# Antibody mutations against a Bacillales helix-turn-helix regulator

An arginine projected from a helix in the middle of the binding site, between a hydrophobic patch and a polar, lysine-bearing surface. It belonged to the target, a helix-turn-helix transcriptional regulator from Bacillales, possibly represented here by a single domain.

Target sequence: MRKWAEVKTSIESISDDRKKELEYLVGIVTVIREKRKQLGWTQQELAEKAGLKQSAIARLEGAAAIPSSTTMFKVAIALGLKIKLVEQED

Starting antibody Fv: VH: QVQLQQSGPGLVKPSQTLSLTCGISGDSVSRVFVKWNWLRQSPSRGLEWLGRTYLLVKWTNDYAVSMKSRITINPDTSRNQFSLQLNSVTPEDTAVYYCARDQRTEDDGIYSVEIVWGRGTLVTVSS VL: QSVLTQPPSASGTPGQRVTISCSGSSSNIGDDVVNWYQQVPGKPPKLLIYYNDERASGVSDRFSGSKSGTSASLAISGLQSEDEADYYCEALDSDQNANVFGGGTKLTVL

In silico complex, binder last:
Amino acid sequence: MRKWAEVKTSIESISDDRKKELEYLVGIVTVIREKRKQLGWTQQELAEKAGLKQSAIARLEGAAAIPSSTTMFKVAIALGLKIKLVEQED
Amino acid sequence: QVQLQQSGPGLVKPSQTLSLTCGISGDSVSRVFVKWNWLRQSPSRGLEWLGRTYLLVKWTNDYAVSMKSRITINPDTSRNQFSLQLNSVTPEDTAVYYCARDQRTEDDGIYSVEIVWGRGTLVTVSS
Amino acid sequence: QSVLTQPPSASGTPGQRVTISCSGSSSNIGDDVVNWYQQVPGKPPKLLIYYNDERASGVSDRFSGSKSGTSASLAISGLQSEDEADYYCEALDSDQNANVFGGGTKLTVL
């Protein structure tokens, strides 16, 4: 019989870097979804402007995985957004 | 392989709280990107989604609008399970209740979807 | 009353093509994805179609999904007796961040 403590330990070993990646994903998804809704666009309309299938927008907004850089760039351009990397402050 | 084992009482009195548990083997309730759902099915209402819990940055819950005032879904990481509590039940809450694991992944434009269902638990609300 | 509207029944003979419709709104089918499930009596539902038109693993290419506007459709070609089942559409409602279902369609194979 496998002890629950052993299973729990393996689950809780998510690195700090992995947690930061997930925070970036949630932040990006939130901005994209909020901007799309501010414009009054459906996922289908955004997809058409980005040259993507509607299901690609749904996957992105559902945070199912980290999107490809190509998908992220196409969506940002369609929404009139710029992508900037800024240094983090201490 | 992932399996879900449902447990809980099959008979609940009106105005009481319905409580069900879904045990997980072969996966962790804390697995990132996996959504843990409760649904129900009755002849009069068909299939209904009740809500879900999942861990992304933090634990998040989504609930059906019709259920928000009465429902709670909680993960239990120490026991590797998740639960459903539905308050103030009436005979209209009589249904087969299902838990379901929804995993969706995408890797470089290739994506997959896997849904694993529990066997279902008939819960009857009657005095 | 289900959020999505499906015909309560459908029928066909072996070898025919049958379609099952699913009608919703701008906040669900019109704005998000549709999935389809098959349910044989006594068993949990089984995923057939996800993300509007993608078949789940192990699902025959006789099954196909599509959507247009606020409506979606499941098509079954080359109808077979084992296709007799209940079929449900599901959509995400993007305003509510919630899943919504149709009332189901009982398919009879004559």
């Amino acid at each position: 019989m496998r002890k629950w403590a052993e299973v729990k330990t393996s689950i809780e070993s998510i690195s700090d870097d992995r947690k930061k990646e997930l925070e970036y994903l949630v932040g990006i998804v939130t901005v994209i979804r909020e901007k799309r809704k501010q414009l009054g666009w459906t996922q289908q309309e955004l997809a058409e402007k980005a040259g993507l299938k509607q299901s690609a927008i749904a996957r992105l907004e559902g945070a199912a995985a980290i999107p490809s850089s190509t998908t992220m760039f196409k969506v940002a351009i369609a929404l009139g957004l710029k992508i900037k990397l800024v240094e983090q402050e201490d | 392989q992932v399996q879900l084992q449902q447990s809980g009482p099959g008979l609940v009195k009106p105005s009481q709280t319905l409580s069900l548990t879904c045990g997980i083997s072969g996966d962790s309730v804390s697995r990132v990107f996996v959504k843990w759902n409760w649904l129900r099915q009755s002849p009069s209402r068909g299939l209904e989604w009740l809500g879900r819990t999942y861990l992304l940055v933090k634990w998040t819950n989504d609930y059906a609008v019709s259920m928000k005032s009465r429902i709670t879904i909680n993960p239990d990481t120490s026991r590797n399970q998740f639960s459903l509590q539905l308050n103030s039940v009436t005979p209209e809450d009589t249904a087969v209740y299902y838990c379901a694991r929804d995993q969706r992944t995408e890797d470089d434009g290739i994506y997959s979807v896997e849904i694993v269902w529990g066997r279902g638990t008939l819960v009857t609300v009657s005095s | 009353q289900s959020v999505l509207t499906q015909p309560p029944s459908a029928s066909g003979t072996p070898g025919q093509r049958v379609t099952i419709s699913c009608s919703g709104s701008s906040s669900n089918i019109g704005d998000d994805v549709v999935n389809w499930y098959q349910q044989v009596p006594g068993k949990p539902p089984k995923l057939l179609i996800y993300y509007n038109d993608e078949r789940a693993s192990g699902v025959s290419d006789r099954f196909s999904g599509s959507k247009s506007g606020t409506s979606a459709s499941l098509a079954i070609s080359g109808l077979q007796s084992e296709d007799e089942a209940d079929y449900y559409c599901e959509a995400l409602d993007s305003d509510q961040n919630a899943n919504v279902f149709g009332g189901g369609t009982k398919l009879t194979v004559l």

All structures were computed, and each outcome reflects how a structure predictor scored the variant's interface, with nothing measured. HC and LC mark the antibody's heavy and light chains, each numbered sequentially.

The arginine, target R59, initially lay against HC Y111 and LC Y51. HC V32, F33 and V57 gathered around target L22, while LC residues met target R36, K53 and Q54.

## HC D102T

HC D102, in CDR-H3, had no steady contact with the target. The threonine variant ranked worse than the starting design and was dropped. It could not be placed confidently, so contacts offered no explanation.

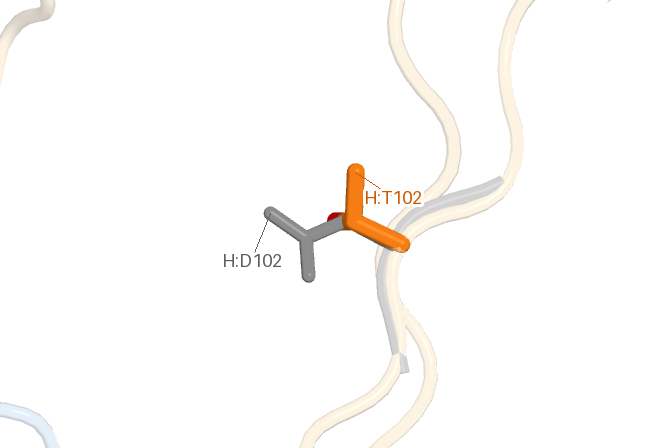
HC D102T laid onto the earlier pose, with the old side chain gray, the new one orange and no target residue (otherwise blue) close enough to draw. The close-ups each come from a single predicted structure, whose polar contacts are dashed; some don't hold up in repeat predictions, and the text doesn't count them.

## LC Q96L

LC Q96, in CDR-L3, also lacked a consistent target partner. Leucine was predicted to be harmful, and the starting design remained the running best. No reliable pose emerged to show why.

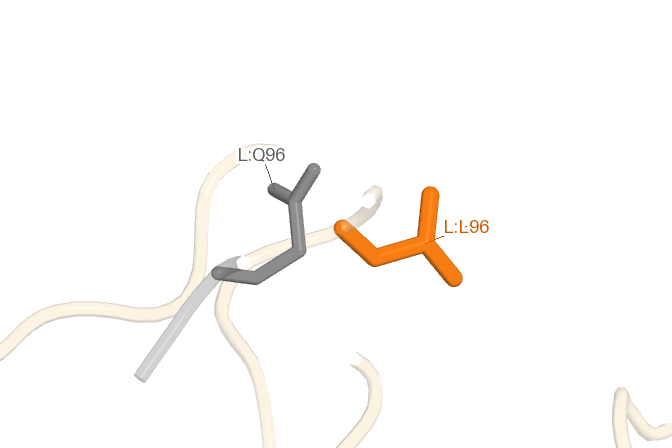
LC Q96L laid onto the earlier pose, with no target residue in drawing range.

## HC Y54R

The tyrosine at this CDR-H2 position made no lasting target contact. With arginine the modelled interface improved, and the variant became the running best.

HC R54 hydrogen-bonded to the backbone of target G62 and A63. Its long side chain probably brought hydrogen-bond donors within reach of carbonyls exposed at the helix end. Among other shifts, LC D32 gained a hydrogen bond to target Q43, while HC L56 and V57 lost their packing against target V26.

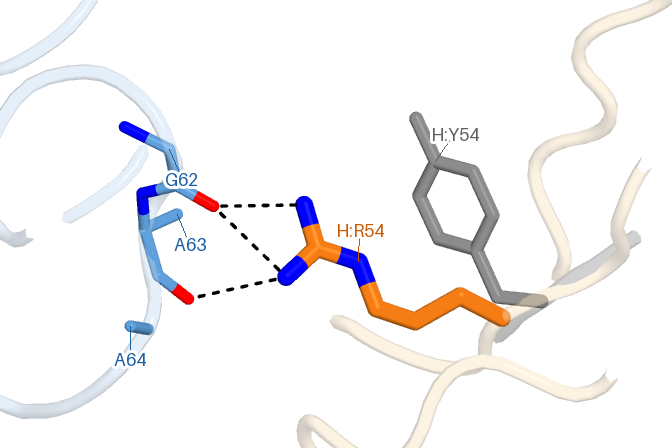
HC Y54R with target G62, A63 and A64.

## LC Y51E

LC Y51, in CDR-L2, rested against target S55, A58 and R59. Glutamate left the ranking about level, so tyrosine stayed.

LC E51 still touched target S55 and R59 and formed a salt bridge with the latter, but LC D32 lost its hydrogen bonds to target Q43 and Q54. Gains and losses may have cancelled.

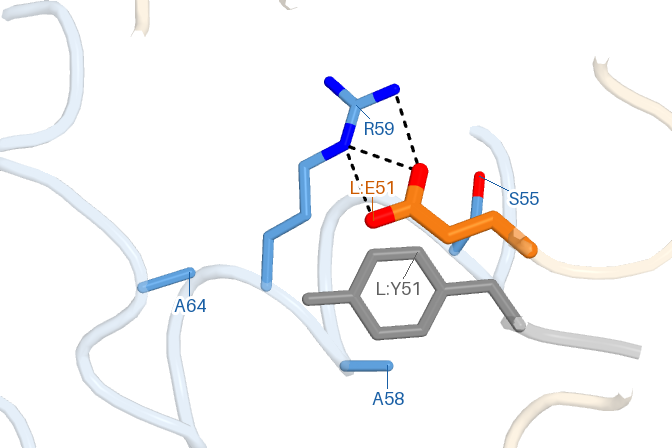
LC Y51E with target S55, A58, R59 and A64.

## HC L56F, LC D31G and LC Y51N

HC L56, in CDR-H2, grazed target I14, L22, V26 and A63. LC D31, in CDR-L1, formed a salt bridge with target R36, and LC Y51 covered target S55, A58 and R59. The combination ranked far worse than the running best and was discarded.

The pose became uncertain. Removing a charge pair, losing aromatic packing or crowding the hydrophobic patch could each have contributed.

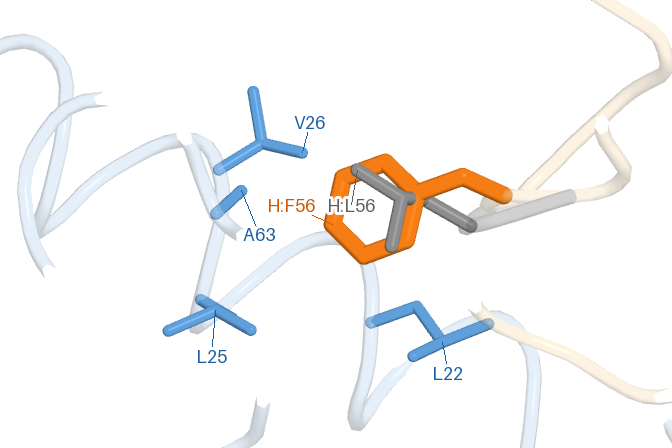
HC L56F with target L22, L25, V26 and A63.

## HC V32Y, HC L56F and LC D53G

HC V32, in CDR-H1, contacted target I14 and L22, HC L56 skimmed the same patch, and LC D53, in CDR-L2, paired with target K53. The modelled interface deteriorated sharply, and none of the mutations was kept.

There was no dependable pose to inspect. Two larger rings may have fitted poorly, but their effect could not be separated from removal of the salt bridge.

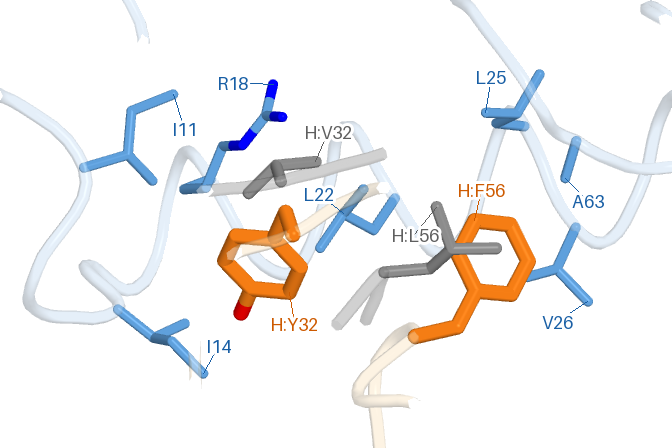
HC V32Y and L56F with target I11, I14, R18, L22, L25, V26 and A63.

## HC S30L, HC Y111F and LC D32R

HC S30, in CDR-H1, brushed target E12, and HC Y111, in CDR-H3, leaned on target R59. LC D32, in CDR-L1, hydrogen-bonded to target Q43 and, through its own backbone, to target Q54. Together the mutations were expected to hurt, leaving the running best unchanged.

HC L30 packed against target E12, and HC F111 stayed on target R59. LC R32 touched target Q43 but sat near the like charge of target R36, while LC S94 and D95 lost polar contacts in the target's R33 and K37 region. Repulsion was a plausible cause, though it was not isolated.

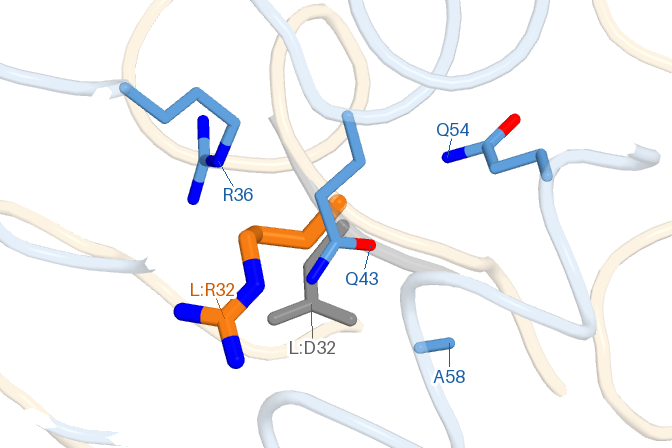
LC D32R with target R36, Q43, Q54 and A58.

## HC S28G, LC D32Y and LC Y51W

HC S28, in CDR-H1, had no regular partner. LC D32 bonded to target Q43 and Q54, and LC Y51 lay over target S55, A58 and R59. This variant was far inferior by the score and was set aside.

Its placement was unreliable. Extra bulk in two LC loops might have disturbed the fit, although the more flexible glycine could also have mattered.

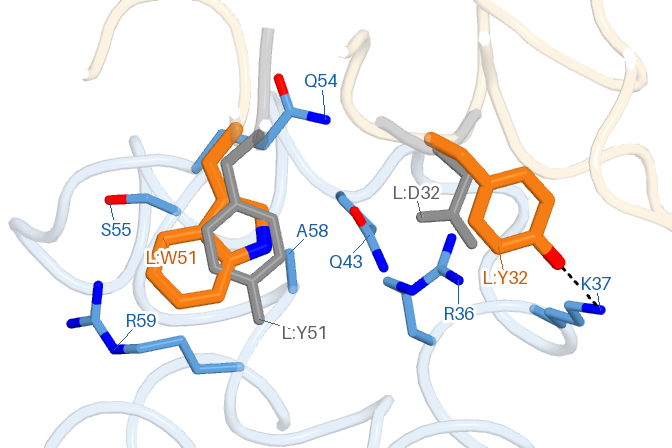
LC Y51W and D32Y with target R36, K37, Q43, Q54, S55, A58 and R59.

## HC R104T

HC R104, in CDR-H3, sat against target A64. Threonine was predicted to be helpful and entered the running best.

HC T104 preserved that contact, and HC Y111 gained a hydrogen bond to the backbone of target I66, although LC D32 and V33 lost some contacts. A short, neutral side chain may have been easier to accommodate near the positive charge of target R59.

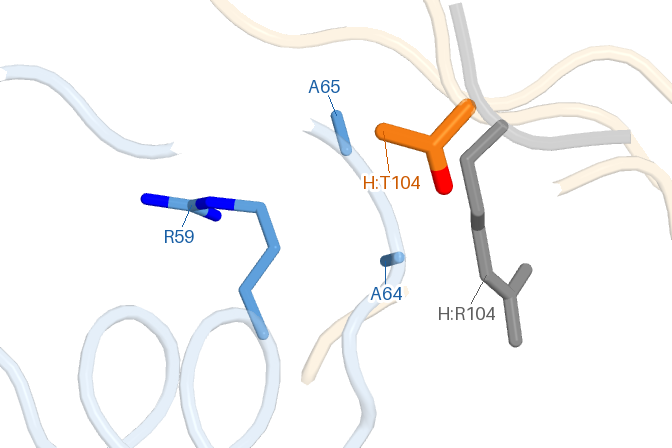
HC R104T with target R59, A64 and A65.

## HC D102T, HC Y111H and HC S112H

Of these CDR-H3 residues, only HC Y111 steadily engaged the target, touching R59 and A65 and bonding to the I66 backbone. The triple mutation ranked better and was carried forward.

HC H111 both packed against and hydrogen-bonded to target R59, whereas HC T102 and H112 found no stable partner. The new bond may have helped, but no single mutation could be credited. HC D102T had ranked worse alone, so its cost was either outweighed or dependent on its surroundings.

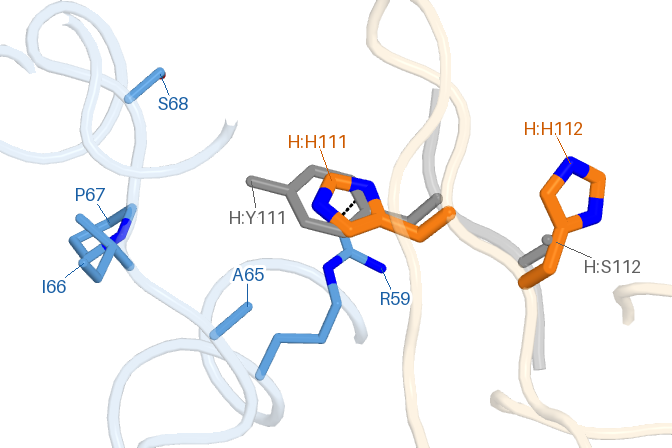
HC Y111H and S112H with target R59, A65, I66, P67 and S68.

## LC N28D, LC Q96L and LC N99D

LC N28 in CDR-L1 and LC Q96 and N99 in CDR-L3 all lacked persistent target contacts. The variant was superior by the score and became the running best.

The new residues made no steady contacts either. However, LC D31 gained packing against target Q43, and both its backbone and framework residue LC K67 gained hydrogen bonds to target Q54. Added negative charge may have suited this basic surface, or the loops may have shifted. The contribution of LC Q96L, unfavorable alone earlier, remained unknown.

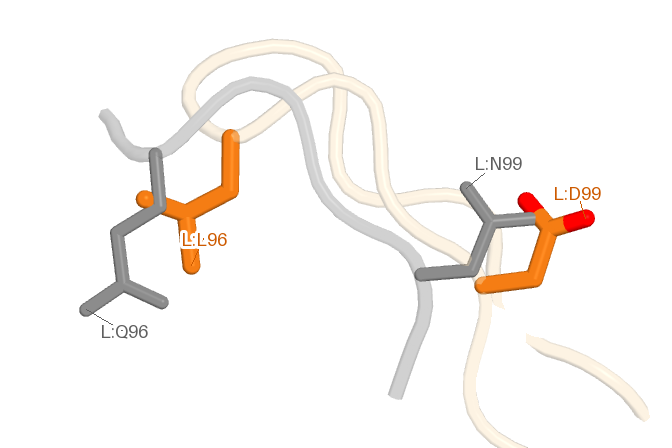
LC Q96L and N99D, with no target residue near enough to draw.

## HC K35R

HC K35, in CDR-H1, did not consistently reach the target. Arginine was predicted to be harmless but offered no clear gain and was not adopted. It only grazed target G62, probably too lightly to matter.

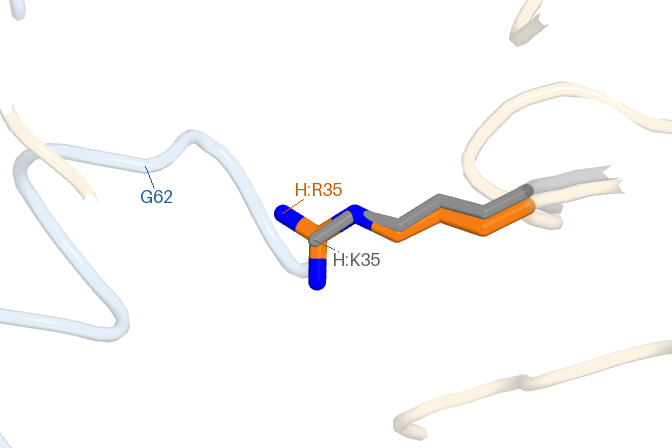
HC K35R with target G62.

## LC D53G

LC D53 formed a salt bridge with target K53. When glycine was introduced alone, the modelled interface deteriorated, so aspartate was retained. LC G53 had no steady target contact, which suggested that the lost charge pair accounted for the decline.

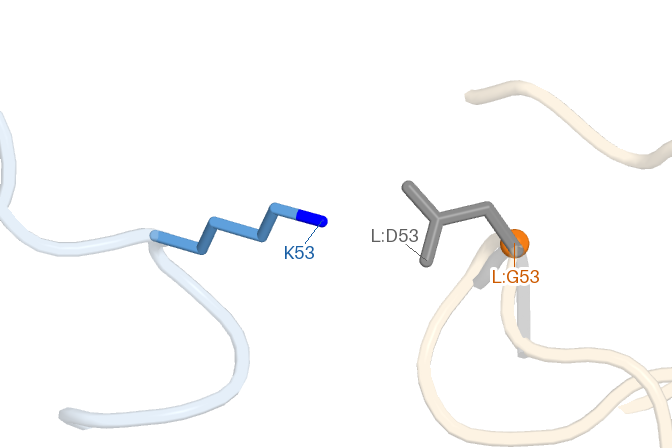
LC D53G with target K53.

## HC L56K

HC L56 made only glancing contact with target L22, V26 and A63. Lysine ranked far worse and was rejected.

HC K56 lightly touched target I14, L22 and A63. HC V57 gained packing against target V26, while HC F33 lost it against target A64. These modest changes hardly explained so large a drop; placing a charge beside hydrophobic residues may have been the real cost.

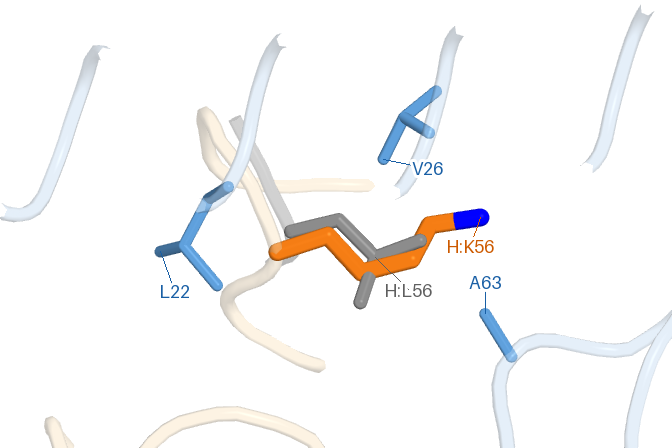
HC L56K with target L22, V26 and A63.

## HC H111W

HC H111 lay against target R59 and hydrogen-bonded to it. Tryptophan was expected to hurt, and histidine stayed.

HC W111 contacted target R59 and A65 without the hydrogen bond. Unlike neutral histidine, tryptophan has no ring nitrogen able to accept such a bond, and extra surface apparently did not compensate.

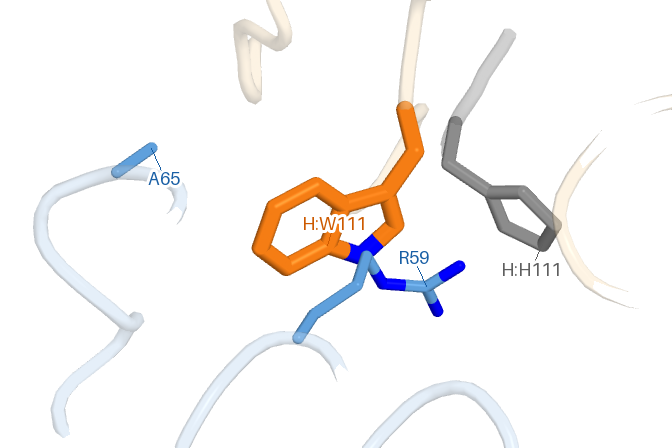
HC H111W with target R59 and A65.

## HC I110E

HC I110, in CDR-H3, had no sustained target contact. The glutamate variant ranked about the same as the running best and was not kept. It also found no partner, consistent with a position outside the interface.

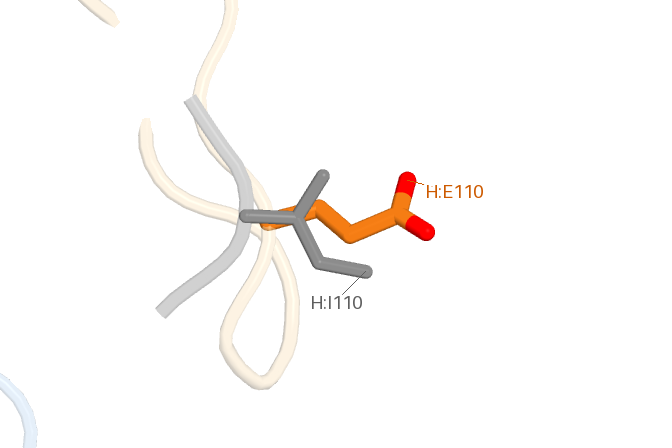
HC I110E, with no target residue close enough to show.

## HC V57Q

HC V57, in CDR-H2, rested on target L22 and E23. The modelled interface held roughly steady with glutamine, and valine remained. HC Q57 kept both contacts and reached target V26, perhaps offsetting the cost of a polar group on this patch.

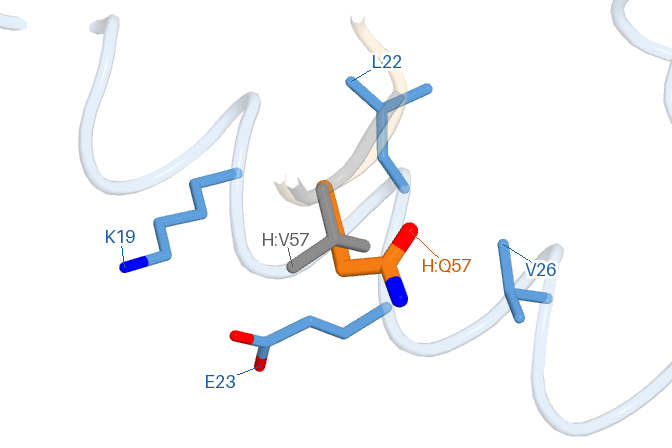
HC V57Q with target K19, L22, E23 and V26.

## HC V32L

HC V32 packed against target L22. Leucine was inferior by the score and was not carried forward. It touched target R18 as well as L22, so the compact valine may simply have fitted better. The earlier combination containing HC V32Y was consistent with that reading.

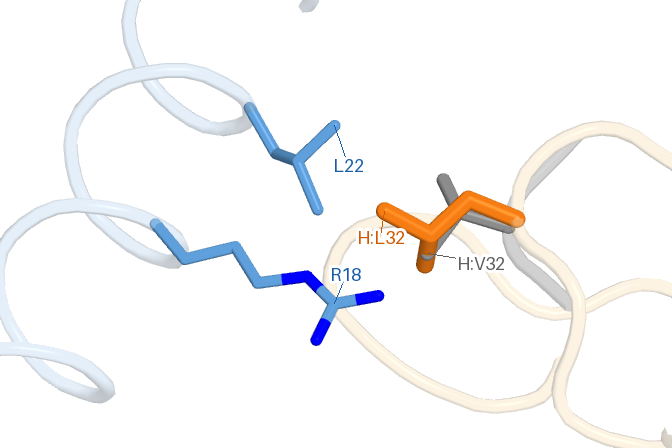
HC V32L with target R18 and L22.

## The final design and what the target wants

The overall best design carried HC Y54R, D102T, R104T, Y111H and S112H with LC N28D, Q96L and N99D. It ranked far better than the start, and its predicted interface was moderately confident.

Final sequences: VH: QVQLQQSGPGLVKPSQTLSLTCGISGDSVSRVFVKWNWLRQSPSRGLEWLGRTRLLVKWTNDYAVSMKSRITINPDTSRNQFSLQLNSVTPEDTAVYYCARTQTTEDDGIHHVEIVWGRGTLVTVSS VL: QSVLTQPPSASGTPGQRVTISCSGSSSDIGDDVVNWYQQVPGKPPKLLIYYNDERASGVSDRFSGSKSGTSASLAISGLQSEDEADYYCEALDSDLNADVFGGGTKLTVL

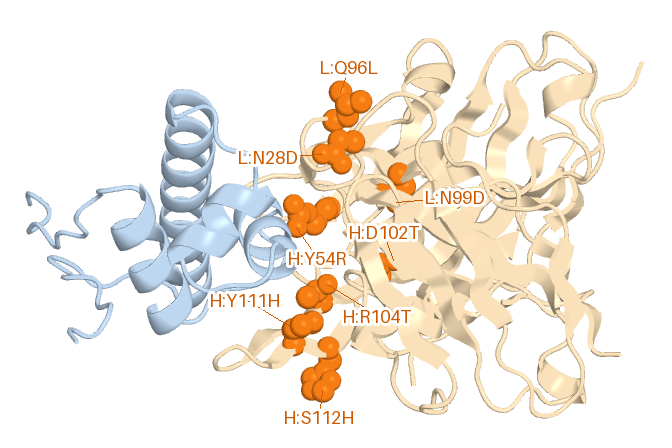
The final complex, with the target pale blue, the binder pale orange and side chains that differ from the start shown as orange spheres.

On the HC side, the predictions favored hydrophobic cover for target L22: a compact valine at HC 32, the ring of HC F33 extending to target L25 and the A63–I66 loop, and valine at HC 57, where glutamine was tolerated. They also favored HC R54 donating hydrogen bonds to the target G62 and A63 backbone, and the small, neutral HC T104 on target A64. Target R59 was met by the hydrogen-bonding ring of HC H111, a salt bridge from HC E106 and packing from LC Y51.

On the LC side, the favored surface was acidic and polar. LC D53 paired with target K53, and LC D95 with target R33 and K37. LC D31, N52, K67 and S94 supplied hydrogen bonds around target Q43, Q44 and Q54.

The predictions argued against lysine at HC 56, enlarging HC 32, tryptophan at HC 111 and removing the acid at LC 53. Phenylalanine at HC 56, glycine at LC 31, arginine or tyrosine at LC 32, and asparagine or tryptophan at LC 51 were disfavored only in combinations, so those cautions were less certain.